The nanobody in this run covered a patch of strands and loops on the biotin carboxyl carrier protein of bacterial acetyl-CoA carboxylase. A proline-containing loop ran beside a strand surface, offering rings and nonpolar side chains interspersed with acidic groups. Every structure and binding outcome here came from computation, and none was tested in an experiment.

Target sequence: MSTMNAQLPGVFYRRPTPDHAPFVEVGGKVEPGQTIALIEVMKTYNEVKADRSGTVSRILLDDGDEVEAGQGIVEVDEV

Starting nanobody: EVQLQESGGGLVQAGGSLRLSCAASGSISSYLVMGWYRQAPGKQREVVAVILNSGTAFYVDSVKGRFTISRDNAKNTVYLQMNSLKPEDTAVYYCNVRKKRSGEGQEWGKGTLVTVSS

Here is the predicted structure of the unmutated complex.
């Protein structure tokens, strides 16, 4: 089990819009390059992309939460 | 404030394709999120596809692999390519643009009817 971290500080979002399903959900598969979150920094949305393959075991933040650089956002059971 | 006009709807047989266009009256480059929504008779409007200013797109599960959203900032136009159409895709399709994902500065088109016959 490992944790993927934010590279930027800002406001965390787990879905592209409030009316869309989350980028990833617990139990879902992730692959490198897949968008797993957005971080809003100075009126711009920055995609956070997975850097490993696996199954999501936990999502550590929710829409609107503040996040710091280096903070964990998604836990993954690696393949 | 832009005005949006959808086109490309119509009647098509199951398995067919349509390409919807959404022309904006002005620049769309300041809109960070764009999307297509649909509303079938008697149902709530639902998200179909969303595209970020980066070009990354997201889809509802029922259309993944069949529909492709794209944007052309130079032409101030958003597209929805719909392949392998099913009767369940029958709905009025609406274009949406937003300054922010939350809905700030949101504008809607008037809709275009897509009817898919079996």

Residues are numbered sequentially along each chain, without an antibody numbering scheme. At the start, the nanobody's CDR1 rested on the target's Tyr45, its CDR2 stretched from Pro16 to Glu47, and its framework met Asp19 and His20. CDR3 formed salt bridges to the target's Asp19, Glu40 and Asp63. Each candidate carried mutations in the nanobody and was compared with the current lead, initially this starting design.

The first candidate, F58R, replaced a CDR2 ring that packed against the target's Pro16, His20, Phe23 and Thr35. Predicted affinity was lower, and the complex could not be modelled with confidence. A flexible, charged arginine was probably a poor substitute for a flat hydrophobic ring among these largely nonpolar surfaces.

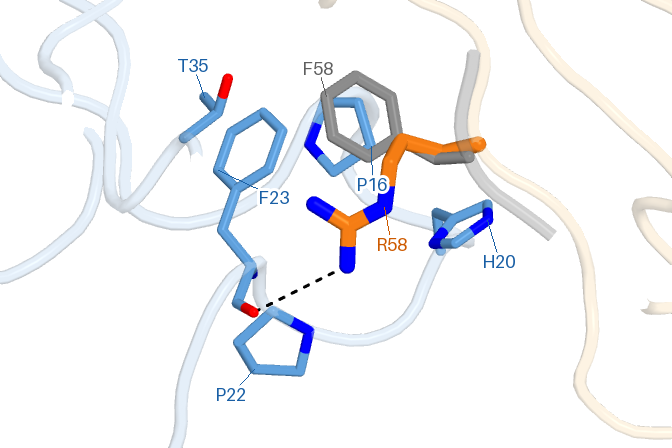
F58R is shown with the old side chain in gray, the new one in orange, and the target's Pro16, His20, Phe23 and Thr35 in blue. Each close-up shows one of several predicted models, with close polar atoms joined by dashes; the text counts only contacts that most of the models share.

S102T added a methyl group to a CDR3 serine that only grazed the target's Pro18. This lowered predicted affinity and left the binding pose uncertain. So faint a contact does not explain the result, although a branched side chain may have altered the loop's shape.

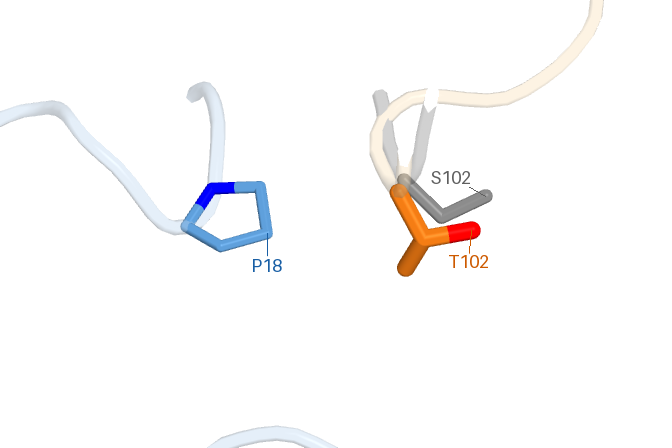
S102T is shown beside the target's Pro18.

In CDR2, Y59T replaced a tyrosine that made marginal contact with the target's His20. The candidate had lower predicted affinity and no dependable pose. The contacts offered no clear reason.

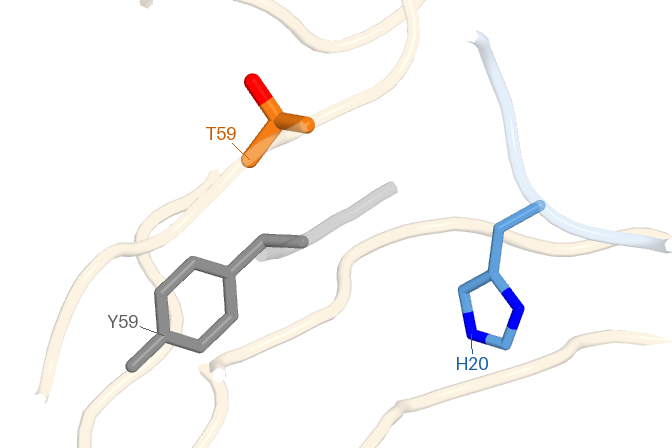
Y59T is shown near the target's His20.

L52R changed a CDR2 leucine that lay against the target's Leu38 and Glu47. Predicted affinity fell, and no reliable arrangement of the two proteins emerged. Arginine might in principle pair with the glutamate, but leucine's compact nonpolar shape apparently suited this spot better.

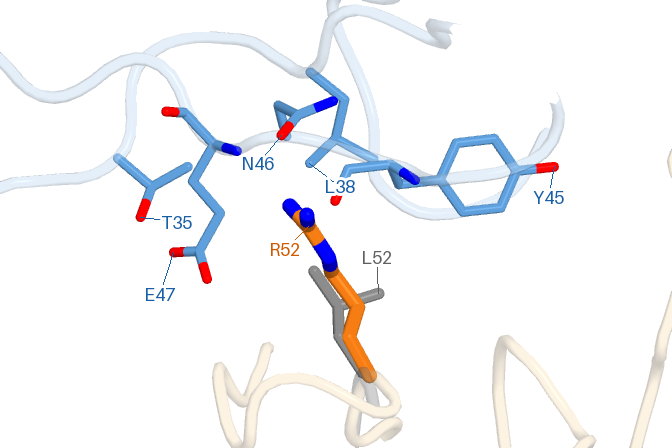
L52R is overlaid on the earlier design's pose, near the target's Leu38, Tyr45 and Glu47.

L32V/Y59S/R101L touched all three CDRs. The nanobody's Leu32 packed on the target's Tyr45, and Tyr59 brushed His20. Arg101 lay against the target's Tyr13, Pro16, Thr17 and Tyr45, hydrogen-bonded to the backbone of Arg15 and Pro16, and formed a salt bridge with Asp63. Its own backbone also bonded to Tyr45. Predicted affinity was lower, with the pose unresolved. Leucine cannot make those side-chain bonds, a plausible cost, though the three mutations could not be judged separately.

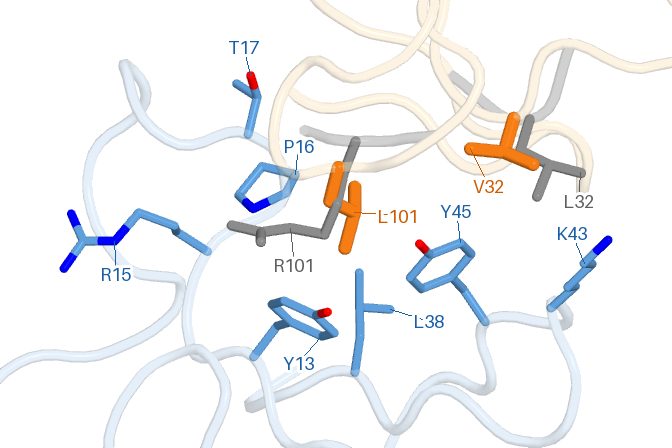
R101L and L32V are shown with the target's Tyr13, Arg15, Pro16, Thr17 and Tyr45.

V50I/S54G/T56N altered three CDR2 residues: Val50, which packed on the target's Thr17, and Ser54 and Thr56, which both hydrogen-bonded to its Glu47. Predicted affinity was essentially unchanged, and the current lead stayed. Ile50 still met Thr17, and Asn56 kept both the bond and threonine's packing against Glu47, while Gly54 made no lasting contact. One hydrogen-bond donor to the glutamate may have been enough in this combination.

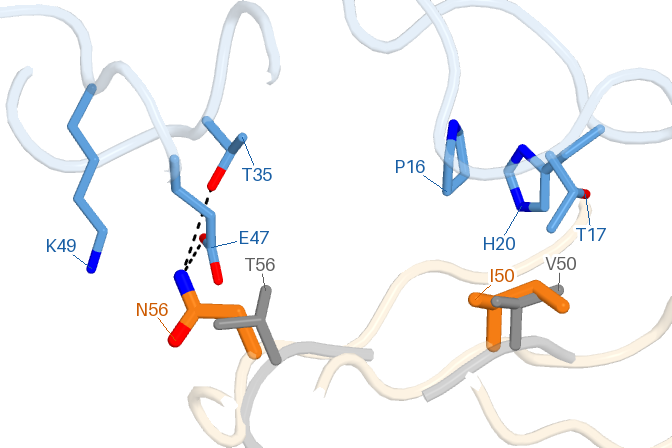
V50I and T56N are shown with the target's Pro16, Thr17, His20 and Glu47.

F58Y/K100Q/R101L added a hydroxyl to the ring beside the target's Phe23, removed the lysine paired with its Glu40, and replaced the arginine that reached its Asp63 and loop backbone. The outcome was lower predicted affinity, without a trustworthy pose. Leucine at 101 had now appeared in two unfavorable candidates, making it a suspect, but it was never tried alone.

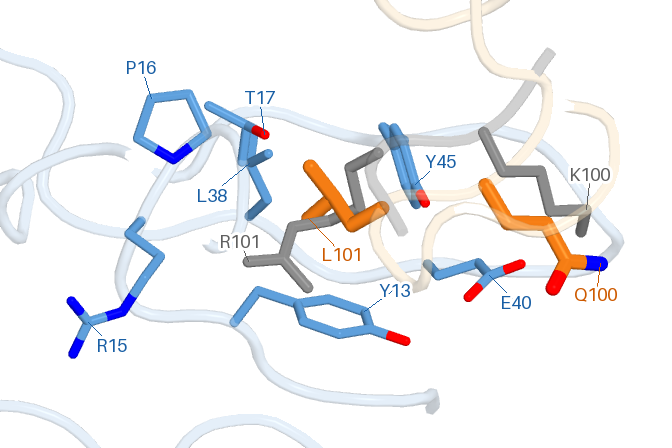
R101L and K100Q are shown with the target's Tyr13, Arg15, Glu40 and Tyr45.

R98D reversed the charge of a CDR3 arginine that formed a salt bridge with the target's Asp19. Predicted affinity dropped, and the nanobody's placement became uncertain. The mutation would put two carboxylates close together, so repulsion was the likely cause.

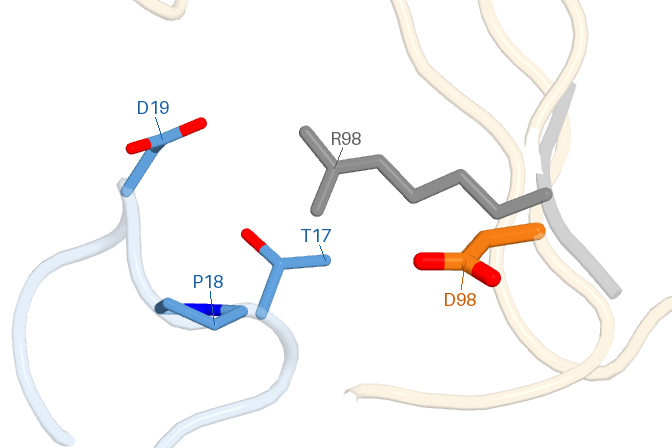
R98D is shown beside the target's Thr17, Pro18 and Asp19.

T56S/R101W trimmed the threonine bonded to the target's Glu47 and put an indole ring in place of the arginine lying between its Tyr13, Thr17 and Asp63. Predicted affinity was higher, and this candidate became the current lead. Ser56 kept the hydrogen bond but lost the packing. Trp101 packed against the target's Tyr13, Arg15, Thr17, Pro18 and Asp63, preserving the hydrogen bonds to the Arg15 and Pro16 backbone and to Tyr45. The nanobody's Leu32 also reached the target's Lys43.

The salt bridge to Asp63 was therefore dispensable. Tryptophan combines a broad surface with an NH donor, which probably let it fill the site while still bonding to the backbone, although its effect was not separated from that of T56S.

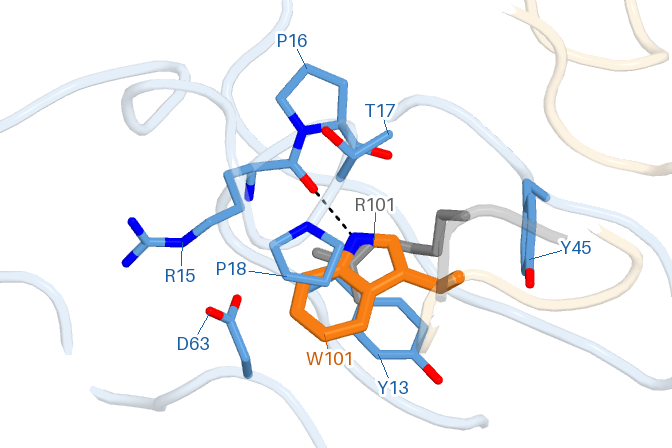
R101W is shown among the target's Tyr13, Arg15, Pro16, Thr17, Pro18, Tyr45 and Asp63.

G103S gave a side chain to a CDR3 glycine that had no persistent contact with the target. Predicted affinity rose, and the mutation was carried forward with T56S/R101W. Ser103 made no stable contact either, but the interface shifted. The nanobody's Val33 gained packing on the target's Thr17, Arg98 met Pro18, and Leu52 moved from Leu38 toward Glu47, while Trp101 lost its bonds to Arg15 and Tyr45. These exchanges do not clearly explain the gain. Serine, being less flexible than glycine, may have steadied the loop.

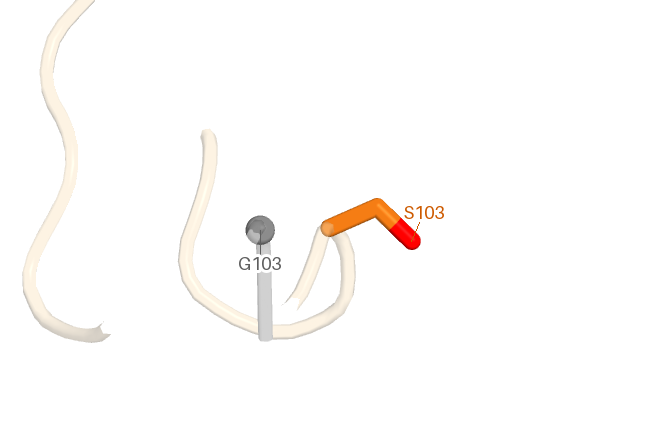
G103S is shown with no target residue near enough to be drawn.

L32V/W101F shortened the leucine now resting on the target's Thr44 and Tyr45, and shrank the ring covering its Tyr13, Arg15 through Pro18, and Asp63. Predicted affinity was much lower. Val32 retained only Tyr45, while Phe101 touched the same residues as tryptophan and bonded to Tyr45 through its backbone. The nanobody's Val33 and Arg98 lost their packing on the target's Thr17 and Pro18, though Val47 gained Asp19. Smaller side chains may have filled the interface less snugly despite having similar neighbors, but either mutation could have been responsible.

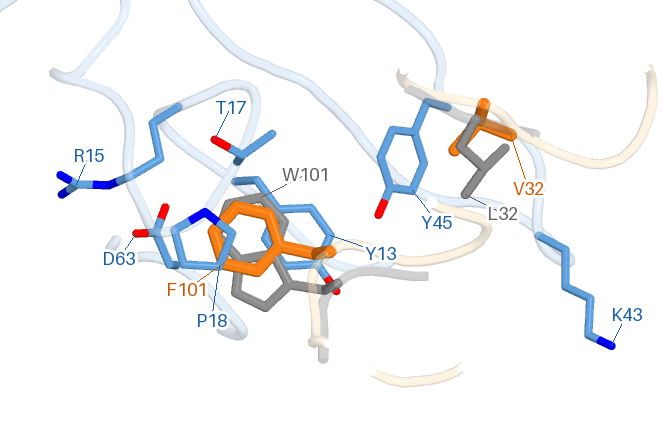
W101F and L32V are shown with the target's Tyr13, Arg15, Pro18, Tyr45 and Asp63.

L32I/L52K changed two leucines, the first on the target's Thr44 and Tyr45 and the second against its Glu47. Predicted affinity fell sharply, and no convincing pose was found. As with L52R, a long positive side chain at 52 seemed unwelcome despite the nearby glutamate, though isoleucine's different branching at 32 may also have contributed.

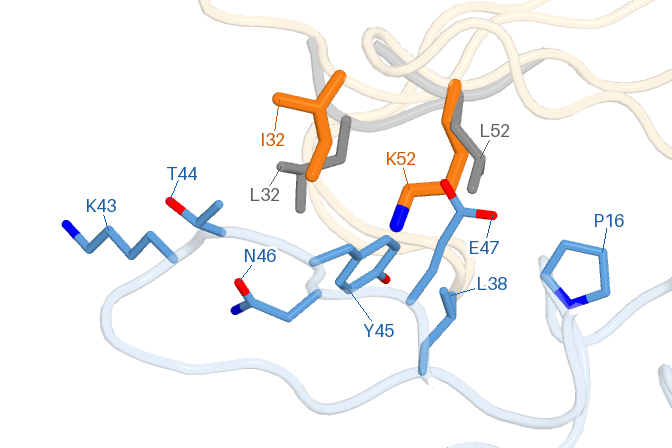
L52K and L32I are overlaid on the earlier design's pose, near the target's Leu38, Thr44, Tyr45 and Glu47.

R98K kept the positive charge of an arginine that, in the current lead, packed on the target's Pro18. This candidate's predicted affinity was lower. Lys98 lay against Thr17 instead. The nanobody's Trp101 regained its bonds to the target's Arg15 and Tyr45 and packed on Tyr45, but lost its packing on Pro16, and Val33 left Tyr45. Charge alone was evidently insufficient, and arginine's flat end may have fitted the loop better than lysine's slender chain.

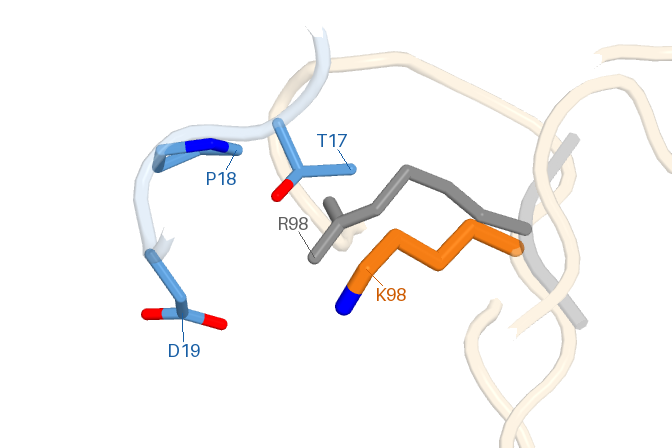
R98K is shown beside the target's Thr17, Pro18 and Asp19.

V50H/W101I replaced the valine now touching the target's Pro16 and the tryptophan spanning its Tyr13, proline loop and Asp63. A large drop in predicted affinity followed, with no well-defined pose. Isoleucine has neither the indole's breadth nor its donor, a likely liability, and the bulkier, more polar histidine may have added another.

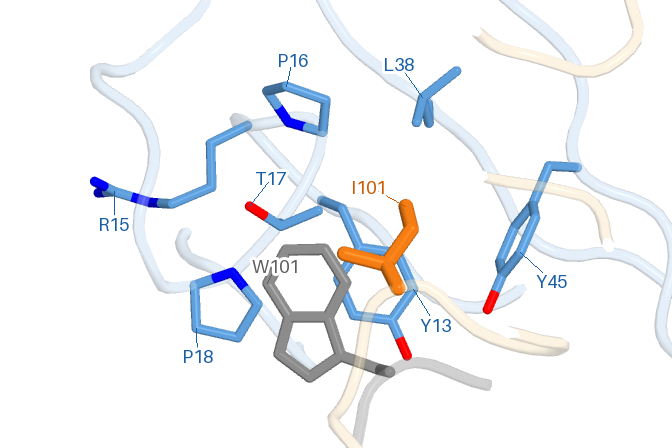
W101I is shown among the target's Tyr13, Arg15, Pro16, Thr17, Pro18 and Tyr45.

L32I/F58I put isoleucine at the position on the target's Thr44 and Tyr45 and at the one against its Pro16, His20, Phe23 and Thr35. Predicted affinity was far lower. Ile32 kept only Tyr45, and Ile58 kept Pro16 and Phe23 but no longer reached His20 or Thr35. Elsewhere in CDR2, Leu52 and Ser54 left the target's Glu47, Leu52 settled on Leu38 and Tyr45, and Asn53 bonded to the Lys43 backbone. Val33 also lost the target's Thr17. Hydrophobicity without the ring's reach seemed inadequate at 58, though L32I may have shared the blame.

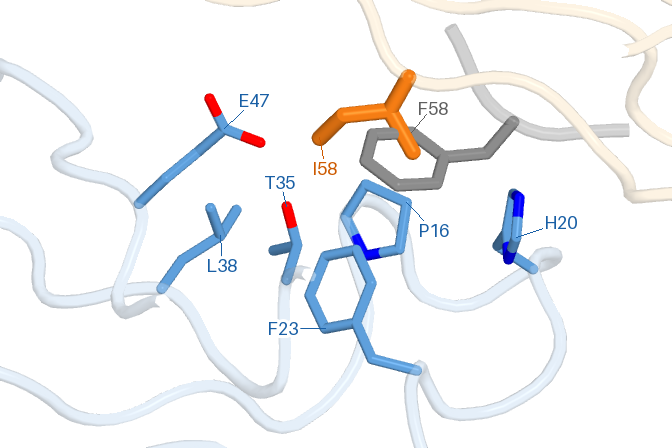
F58I is shown with the target's Pro16, His20, Phe23 and Thr35.

N53S/F58I/Q106E combined the same replacement of the ring beside the target's Phe23 with mutations at a CDR2 asparagine and a CDR3 glutamine, neither in regular contact with the target. Again predicted affinity was much lower, this time without a credible pose. F58I was common to both candidates and the only mutation here at a contact position, which strengthened the suspicion against it.

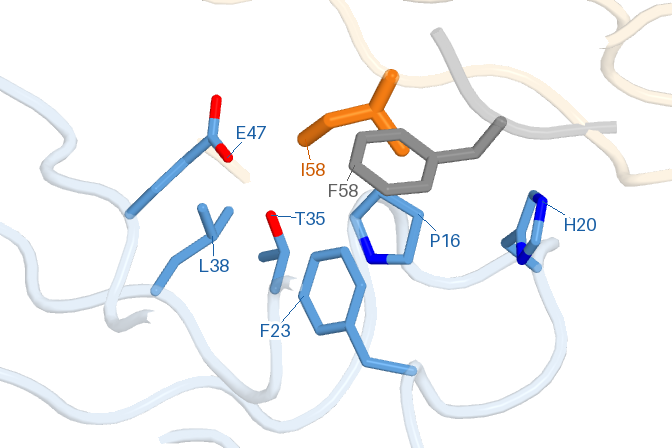
F58I is shown near the target's Pro16, His20, Phe23, Thr35 and Leu38.

V33A/R98F/K100F shortened the CDR1 valine on the target's Thr17 and Tyr45, and put rings in place of the arginine on Pro18 and the lysine now just skimming Tyr45. Predicted affinity was higher, and all three mutations entered the current lead. Phe98 packed on the target's Thr17 and Pro18, whereas Ala33 and Phe100 only brushed Thr17 and Tyr45, respectively. The nanobody's Trp101 recovered its bonds to the target's Arg15 and Tyr45, Val50 met His20, and both lost packing on Pro16. Aromatic rings often sit well against proline, and the smaller alanine may have made room, but no mutation could be credited individually.

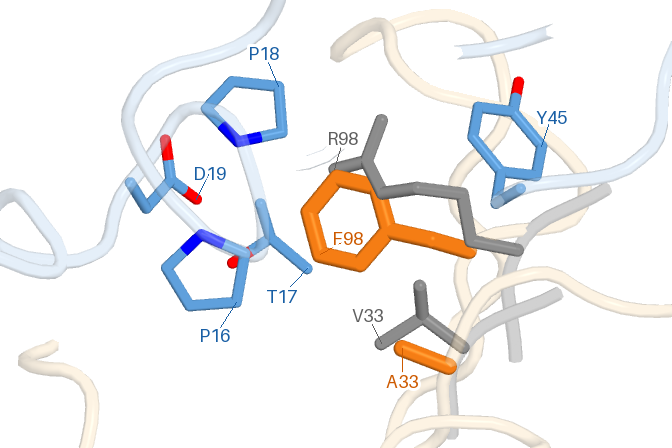
R98F and V33A are shown with the target's Thr17, Pro18, Asp19 and Tyr45.

Y59A/F98H/F100K changed the tyrosine at the edge of the target's His20, the ring on Thr17 and Pro18, and the ring glancing off Tyr45. Predicted affinity stayed about level, so the current lead was retained. His98 packed on Thr17 alone, while Ala59 and Lys100 remained peripheral. The nanobody's Val50 and Val60 gained contact with the target's Pro16 and His20, respectively. This suggested that another flat side chain could serve at 98 and that the rings at 59 and 100 were not essential, leaving the earlier Y59T result unexplained.

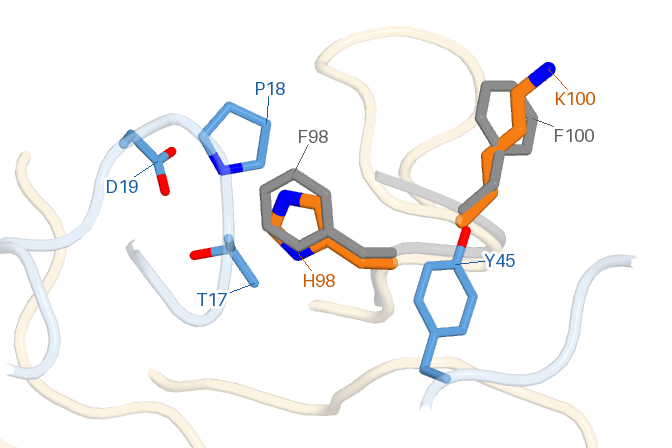
F98H and F100K are shown with the target's Thr17, Pro18, Asp19 and Tyr45.

The best design overall carried V33A/T56S/R98F/K100F/R101W/G103S. Its predicted affinity was much higher than that of the starting nanobody, and its interface was modelled with confidence.

Final nanobody: EVQLQESGGGLVQAGGSLRLSCAASGSISSYLAMGWYRQAPGKQREVVAVILNSGSAFYVDSVKGRFTISRDNAKNTVYLQMNSLKPEDTAVYYCNVFKFWSSEGQEWGKGTLVTVSS

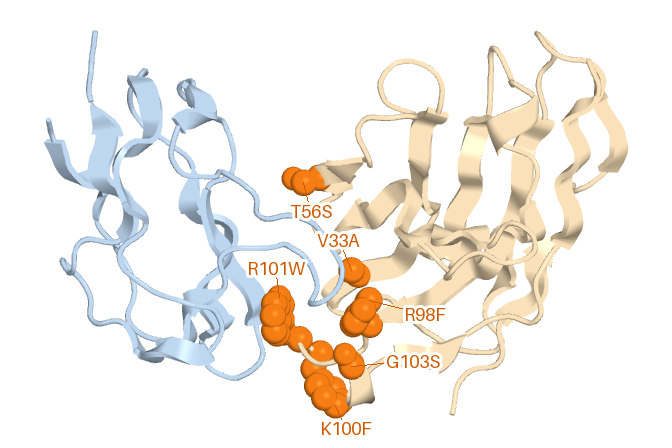
The final complex is shown with the target in pale blue, the nanobody in pale orange, and the side chains that differ from the start as orange spheres.

On this target, the predictions favored broad, flat side chains around the loop from Arg15 to His20. The nanobody's position 101 did best with tryptophan, covering the target's Tyr13 and Pro18 and donating a hydrogen bond to the loop backbone. Position 58 favored phenylalanine against the target's Pro16, His20, Phe23 and Thr35, and position 98 suited a ring over Thr17 and Pro18. Around these, the favored designs kept leucines at 32 and 52, a small polar donor at 56 for the target's Glu47, and framework Tyr37 bonded to its Asp19. Serine was preferred to glycine at 103, despite lying away from the target.

The predictions argued against positive charge at 52 or 58, aspartate or lysine at 98, and threonine at 59 or 102. Smaller hydrophobic residues at 58 or 101 and valine or isoleucine at 32 also fared poorly, though only in combinations. None of the starting salt bridges survived in the final interface, so the predictions favored close packing and well-placed hydrogen bonds over pairing every acidic group on the target with a positive charge.